The target is an EF-hand domain-containing protein from Metazoa.

Target sequence: MAADQESSTAELQRRIKECFDIFDHECNKTIDVREVGTIVRSLNCCPSEGELGDILTEVEEEEPTGYIRFEKFEPVMLRILIERKYRPASEEAILKAFEILDTEKKEYLTVDEVQSFMTEEGEPFTQEEMDEMLSAAVDPDKGSVYYKDYAALMVVDDDTL

Starting minibinder: RRFDRFLRRWRSFRARREELRRRAARGSSRDAAILIIADIFENDFLSRETRALIELARSEDGEEFRRARRAAR

The two are predicted to dock like this:
Amino acid sequence: MAADQESSTAELQRRIKECFDIFDHECNKTIDVREVGTIVRSLNCCPSEGELGDILTEVEEEEPTGYIRFEKFEPVMLRILIERKYRPASEEAILKAFEILDTEKKEYLTVDEVQSFMTEEGEPFTQEEMDEMLSAAVDPDKGSVYYKDYAALMVVDDDTL
Amino acid sequence: RRFDRFLRRWRSFRARREELRRRAARGSSRDAAILIIADIFENDFLSRETRALIELARSEDGEEFRRARRAAR
């Protein structure tokens, strides 16, 4: 019991440090404040922009410098992971979202349909960018997103955080 | 790099997410669904790319470790 919890906490701390270090370009235990959202999302959290703002308030210095120290970041991020805050949508919610967009009820969405939904009022992603984003979601043989399979794949085991 | 270019584009999309959130709050189930899907695609991509970078760093550390051992002989 205690050994299992201690091991799990140490694993989370290791993952937080590994992700932080990727963005610590100056090797001085700091990151650009604009990278905080990327790191949080890389650790399988889905905060809203308002929730990200709350996180930034907790990790920034009292007078913001544009950089975030690991010393400030790690305990906040660890708490978020242990408390399971800002979790991604459930498999059921993901499936329902895909079903809403699949108005033809064909049980898949084409890459063109996904691109359209994602970029309606903005500059479209290039085909290369779409391919990179959807690499796990697109069926390699058929070239479309079979979202029932994808939603099931997105289930995250707590032990694998 | 591709990762940096993608992040810049994706940050622009995040600003649009707040507009989608407001429209979803006004009852648009379509905009709510788009938001869920966008979040999942972003998390999936970022998790895979970050893990690949971590694994590359681990491999380089392993080579450095083995090299240091050989030099100590």

Every structure and change in binding described here is a computed prediction, not a measurement.

What does R9L do in the binder's first helix, where R9 only grazes target E129? Predicted affinity is essentially unchanged, and the starting design remains the baseline. The leucine rests against target E129 and E132, but a nonpolar side chain probably gains little beside two carboxylates.

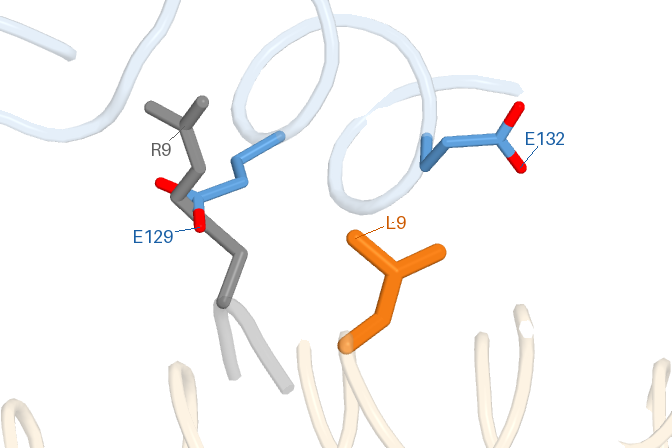
R9L beside target E129 and E132, with the old binder laid onto the new pose, the old side chain gray, the new one orange and target residues blue. Each close-up shows one of several predicted models, with close polar atoms joined by dashes; a bond that most other predictions lack is treated as absent in the text.

In the second helix, L53 lies against target I22, so how does L53D fare? The mutant is predicted to bind about as well, and the baseline stays. Aspartate still touches I22, which suggests a site exposed enough to tolerate a charge.

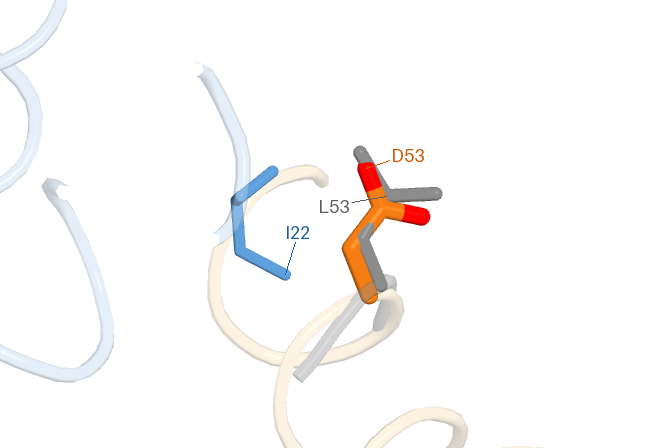
L53D next to target I22.

What follows from R14I+N43H, when binder R14 brushes target E49 and N43 hydrogen-bonds to the backbone of target C45? The modelled interaction gets weaker. I14 finds no lasting partner, while H43 bonds to target N44 and packs against C46. Losing either the charge or the backbone bond could be responsible.

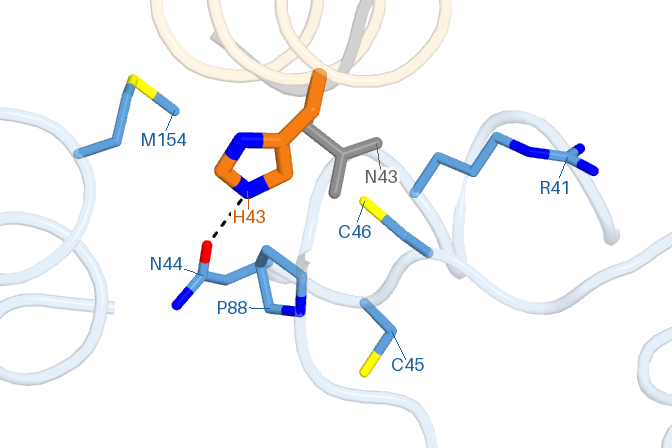
N43H with target residues including N44, C45 and C46.

How does R16Y+F45W compare, given that binder R16 scarcely reaches target M118 and T119, and F45 leans on target E132? Predicted affinity increases, and this mutant becomes the baseline. Y16 hydrogen-bonds to target E120 and the F117 backbone and packs against E121, while W45 stays on E132. The new bonds or the broader ring may help, but the two edits cannot be separated.

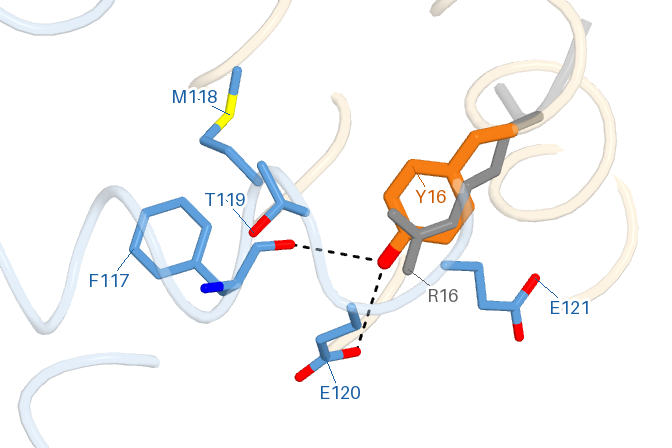
R16Y alongside target residues F117 to E121.

Binder I36 sits on target I94 and A97, and E42 is just within reach of target R41, so what comes of I36M+E42Q? This pair is predicted to bind worse. M36 keeps A97 but trades I94 for target A89 and A93, and Q42 remains marginal. A flexible methionine may fit this nonpolar patch less snugly, though the lost negative charge could also matter.

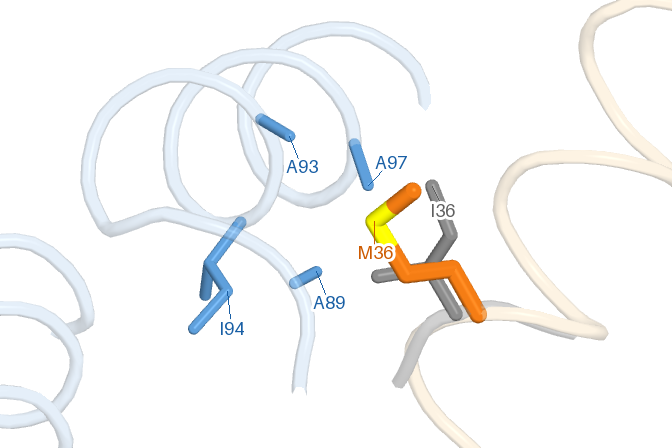
I36M among target A89, A93, I94 and A97.

What happens with F3Y, which adds a hydroxyl to the binder ring resting on target F23? Predicted affinity decreases sharply. Y3 still meets F23, but further along the helix, binder R9 loses its bond to the target E123 backbone and W10 leaves target M118. The hydroxyl may be awkward on this nonpolar surface and shift the helix.

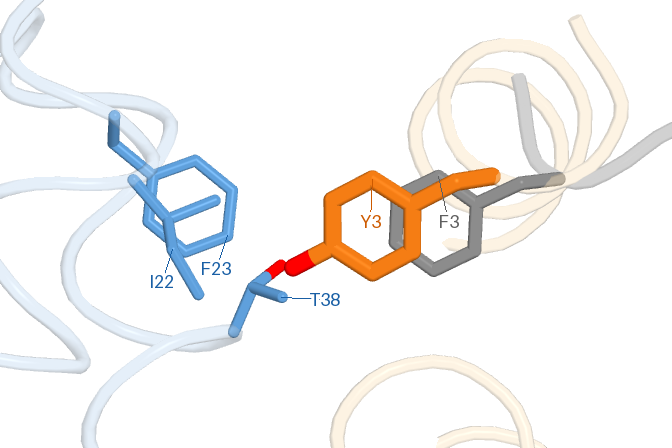
F3Y near target I22, F23 and T38.

What is the effect of E18D+I34V, where binder E18 presses against the like-charged target E49 and I34 packs on target L101 and F117? The modelled interaction becomes much weaker. D18 has no regular contact, and V34 keeps both partners. Valine may fill the space less well, and both new residues are poorer helix formers, but the contacts alone do not explain so large a drop.

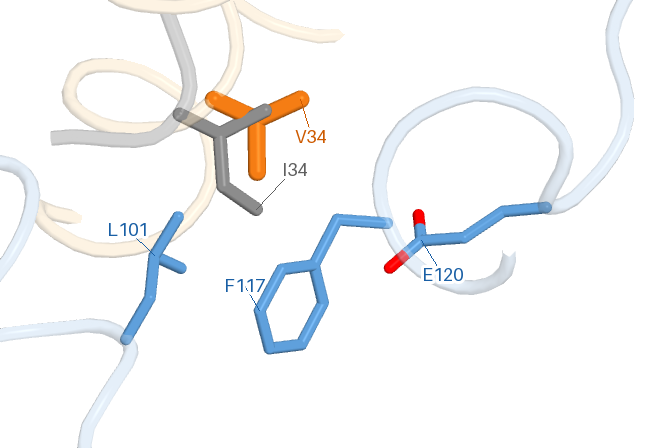
I34V with target L101, F117 and E120.

Binder R23 forms a salt bridge with target E121, while D44 bonds to target Y150 and packs on it and M154, so where does R23T+D44G lead? The mutant is predicted to bind far worse, and the complex can no longer be modelled reliably. Removing both polar anchors is a plausible cause, as is placing a flexible glycine within a helix.

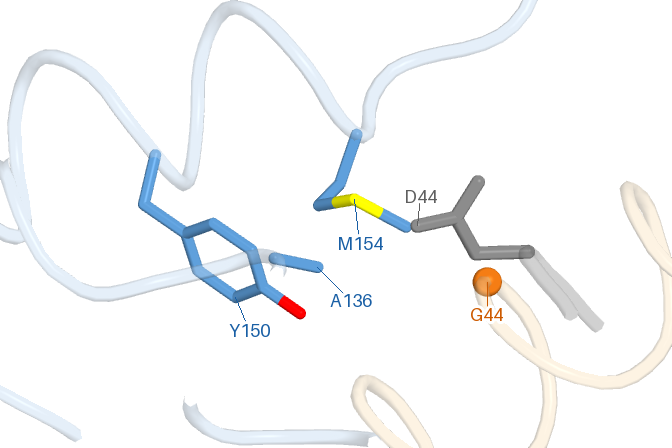
D44G near target A136, Y150 and M154.

What does F13Y change, at a binder ring lying against target M118 and F125? The modelled interaction gets stronger, giving a new baseline. Y13 keeps both contacts, adds target T119 and hydrogen-bonds to the M118 backbone. Pairing the hydroxyl without giving up ring packing is the likely benefit, even though binder Y16 loses its bonds to target F117 and E120.

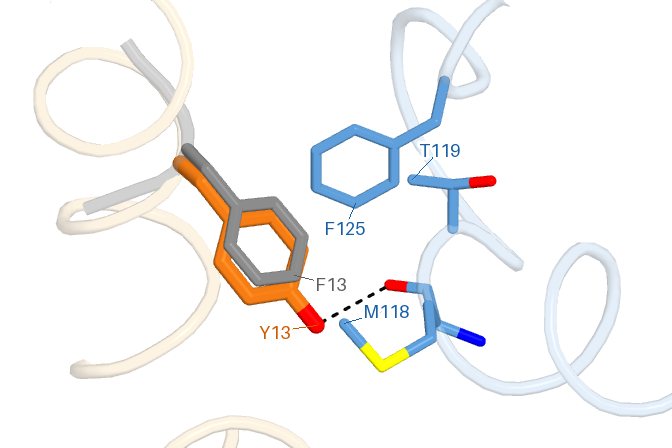
F13Y with target M118, T119 and F125.

With binder S12 making no consistent contact and Y16 resting on target E121, how does S12R+Y16Q do? It is predicted to bind better, and both edits join the baseline. R12 forms a salt bridge with target E123, and Q16 hydrogen-bonds to the same residue. Long hydrogen-bond donors seem well suited to this acidic loop, although neither edit is tested alone.

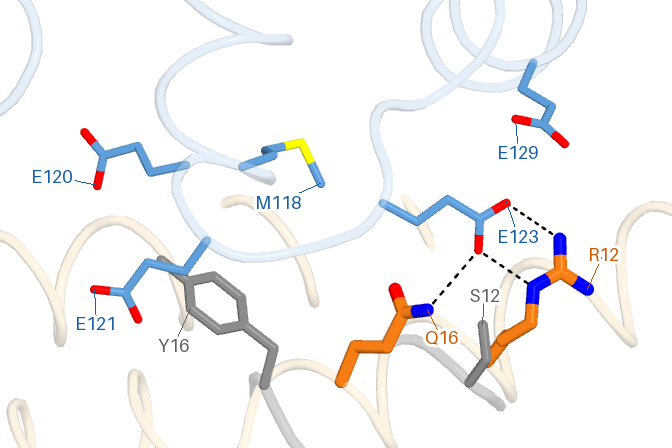
Y16Q and S12R near target residues including E121, E123 and E129.

What about S47R, which lengthens a binder residue that only skims target S42? Predicted affinity falls steeply. R47 packs on S42 and bonds to target N44, yet binder R5 and F6 both lose hold of target E128. The bulky arginine may displace the binder, so that its new contacts come at a cost elsewhere.

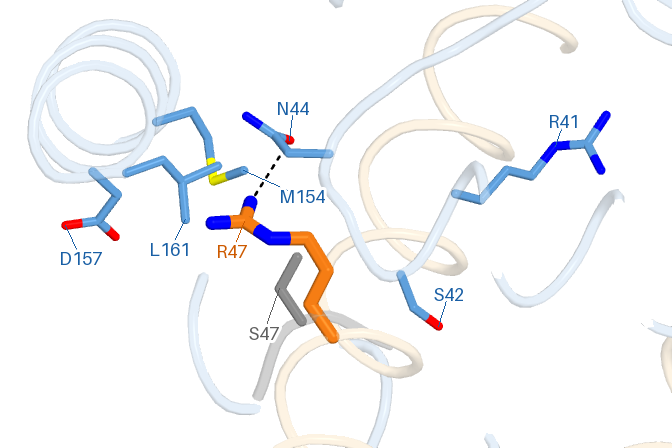
S47R with target residues including R41, S42 and N44.

Binder A38 makes slight contact with target M118, and T50 packs on target I22 and S42, so what does A38F+T50M bring? The modelled interaction is far weaker. F38 lies against M118 and M50 extends to target C19 and F23, while binder Q16 loses its bond to target E123. One or both larger side chains may crowd the interface.

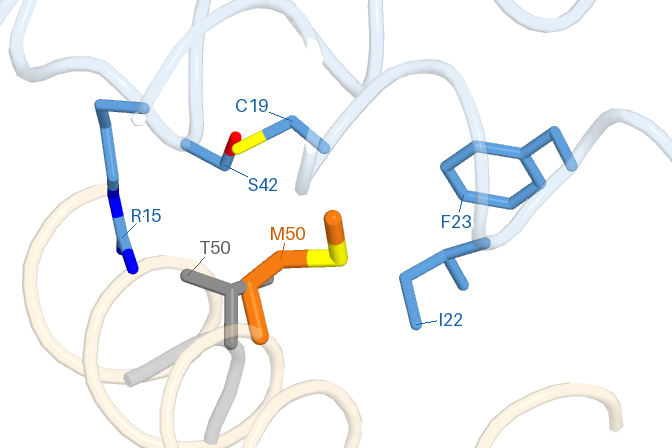
T50M among target residues including C19, I22, F23 and S42.

What results from Y13F, which removes the binder hydroxyl bonded to the target M118 backbone? The mutant is predicted to bind much worse. F13 keeps target F125 but leaves M118 and T119 for E129, and binder Q16 again parts from target E123. Together with the earlier F13Y, this suggests that the hydroxyl helps position the ring and its helix.

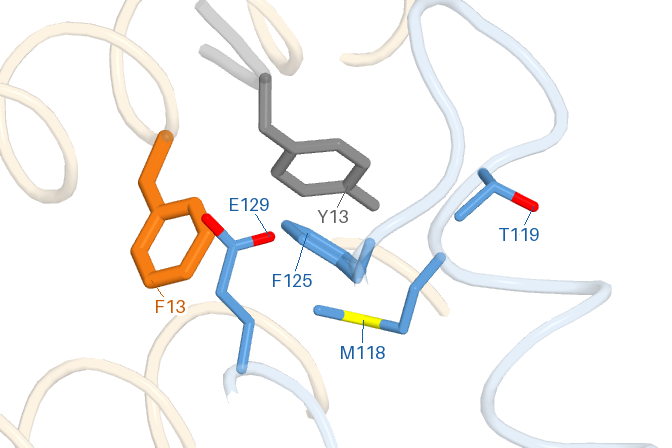
Y13F with target M118, T119, F125 and E129.

How does F3Y+I36L perform, altering the binder's contact with target F23 and its packing on target I94 and A97? Predicted affinity decreases. Y3 now hardly reaches F23, whereas L36 keeps both partners and adds target A89. Tyrosine is suspect because it was unfavorable alone on an earlier baseline, but leucine may contribute.

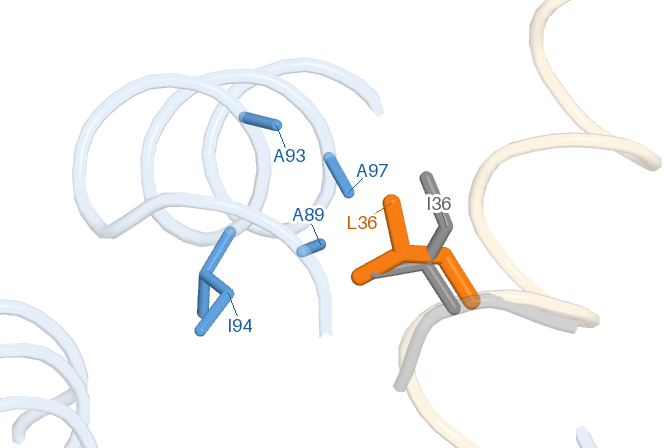
I36L among target A89, A93, I94 and A97.

And what of I36L+E42A, changing that same isoleucine along with the binder glutamate at the edge of target R41? The modelled interaction weakens greatly. L36 touches target A89 and A97 but loses I94, and A42 merely brushes target M133. Binder R2 and R5 also lose their salt bridges to target E132 and E128. Altered packing or the missing charge could be behind this.

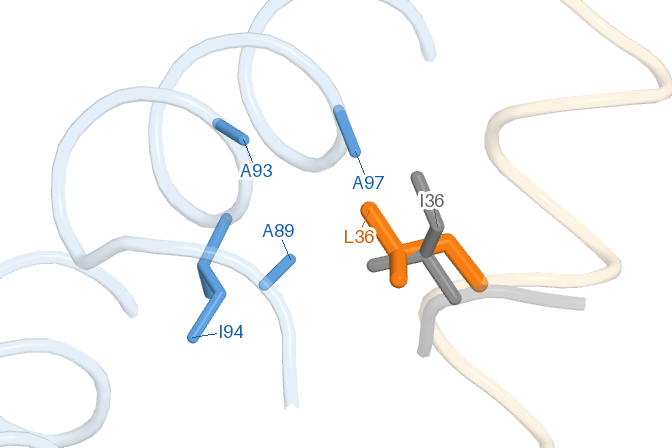
I36L, in the mutant with E42A, near target A89, A93, I94 and A97.

Binder F3 rests on target F23 and E19 lies at the fringe of target E121, so what does F3Y+E19H do? It is predicted to bind worse. Y3 leaves F23 to bond with the target I22 backbone and pack against H25, while H19 has no stable contact. Even with its hydroxyl paired, tyrosine seems a poor substitute here, though the histidine's share is unknown.

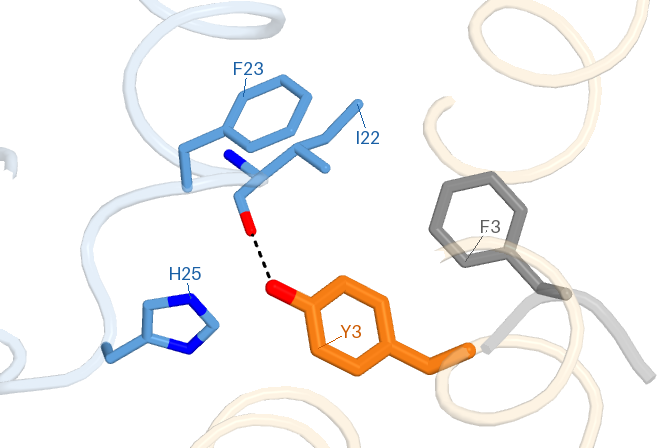
F3Y near target I22, F23 and H25, with the old binder laid onto the new pose.

What happens with I34W+N43V, where binder I34 packs on target L101 and F117, and N43 bonds to the target C45 backbone? Predicted affinity holds about level, so the baseline is kept. W34 additionally reaches target V114 and M118, and V43 packs on target R41, N44 and C46. The extra packing may offset the loss of hydrogen bonds from binder positions 13, 16 and 43.

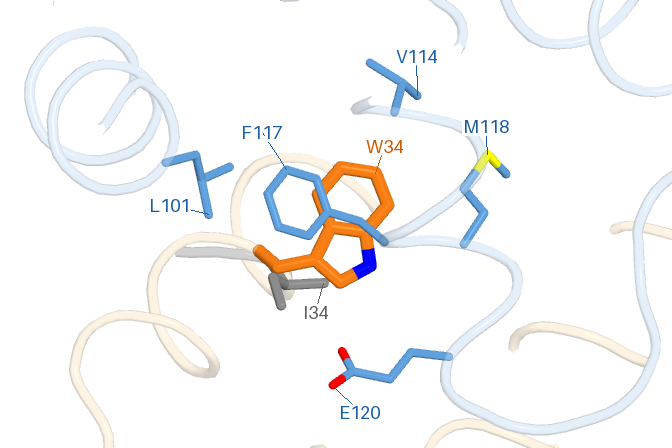
I34W with target residues including L101, V114, F117 and M118.

The best design is the baseline reached with S12R+Y16Q. It differs from the start by S12R+F13Y+R16Q+F45W, has a confidently modelled interface and is predicted to bind far better.

Final sequence: RRFDRFLRRWRRYRAQREELRRRAARGSSRDAAILIIADIFENDWLSRETRALIELARSEDGEEFRRARRAAR

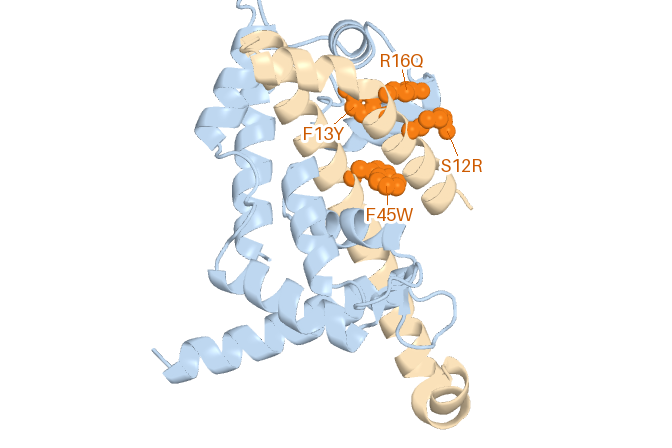
The final complex, with the target pale blue, the binder pale orange and side chains that differ from the start shown as orange spheres.

Against this target, the predictions favor a nonpolar core on the second helix. Binder A33, I34, I36, I37, I40 and F41 cover a surface that includes target I94, A97, F98, L101, F117 and Y150, although only positions 34 and 36 are varied. Isoleucine is the safest choice at 36, and 34 appears to have room for a larger residue. Nearby, the favored design keeps D44 bonded to target Y150 and places W45 against target E132.

On the first helix, the predictions favor phenylalanine at 3 against target F23 and, most clearly, tyrosine at 13 to reach the target M118 backbone. The target's acidic residues from E120 to E132 suit positive charges and hydrogen-bond donors, such as binder R12, Q16 and R23.

They disfavor tyrosine at binder position 3 and arginine at 47. Paired edits also argue for caution about enlarging 38 and 50, shortening 18 and 34, or stripping the charges from 23, 42 and 44. Several mutants gain local contacts yet lose predicted affinity, so a new contact is best judged alongside what it disturbs elsewhere.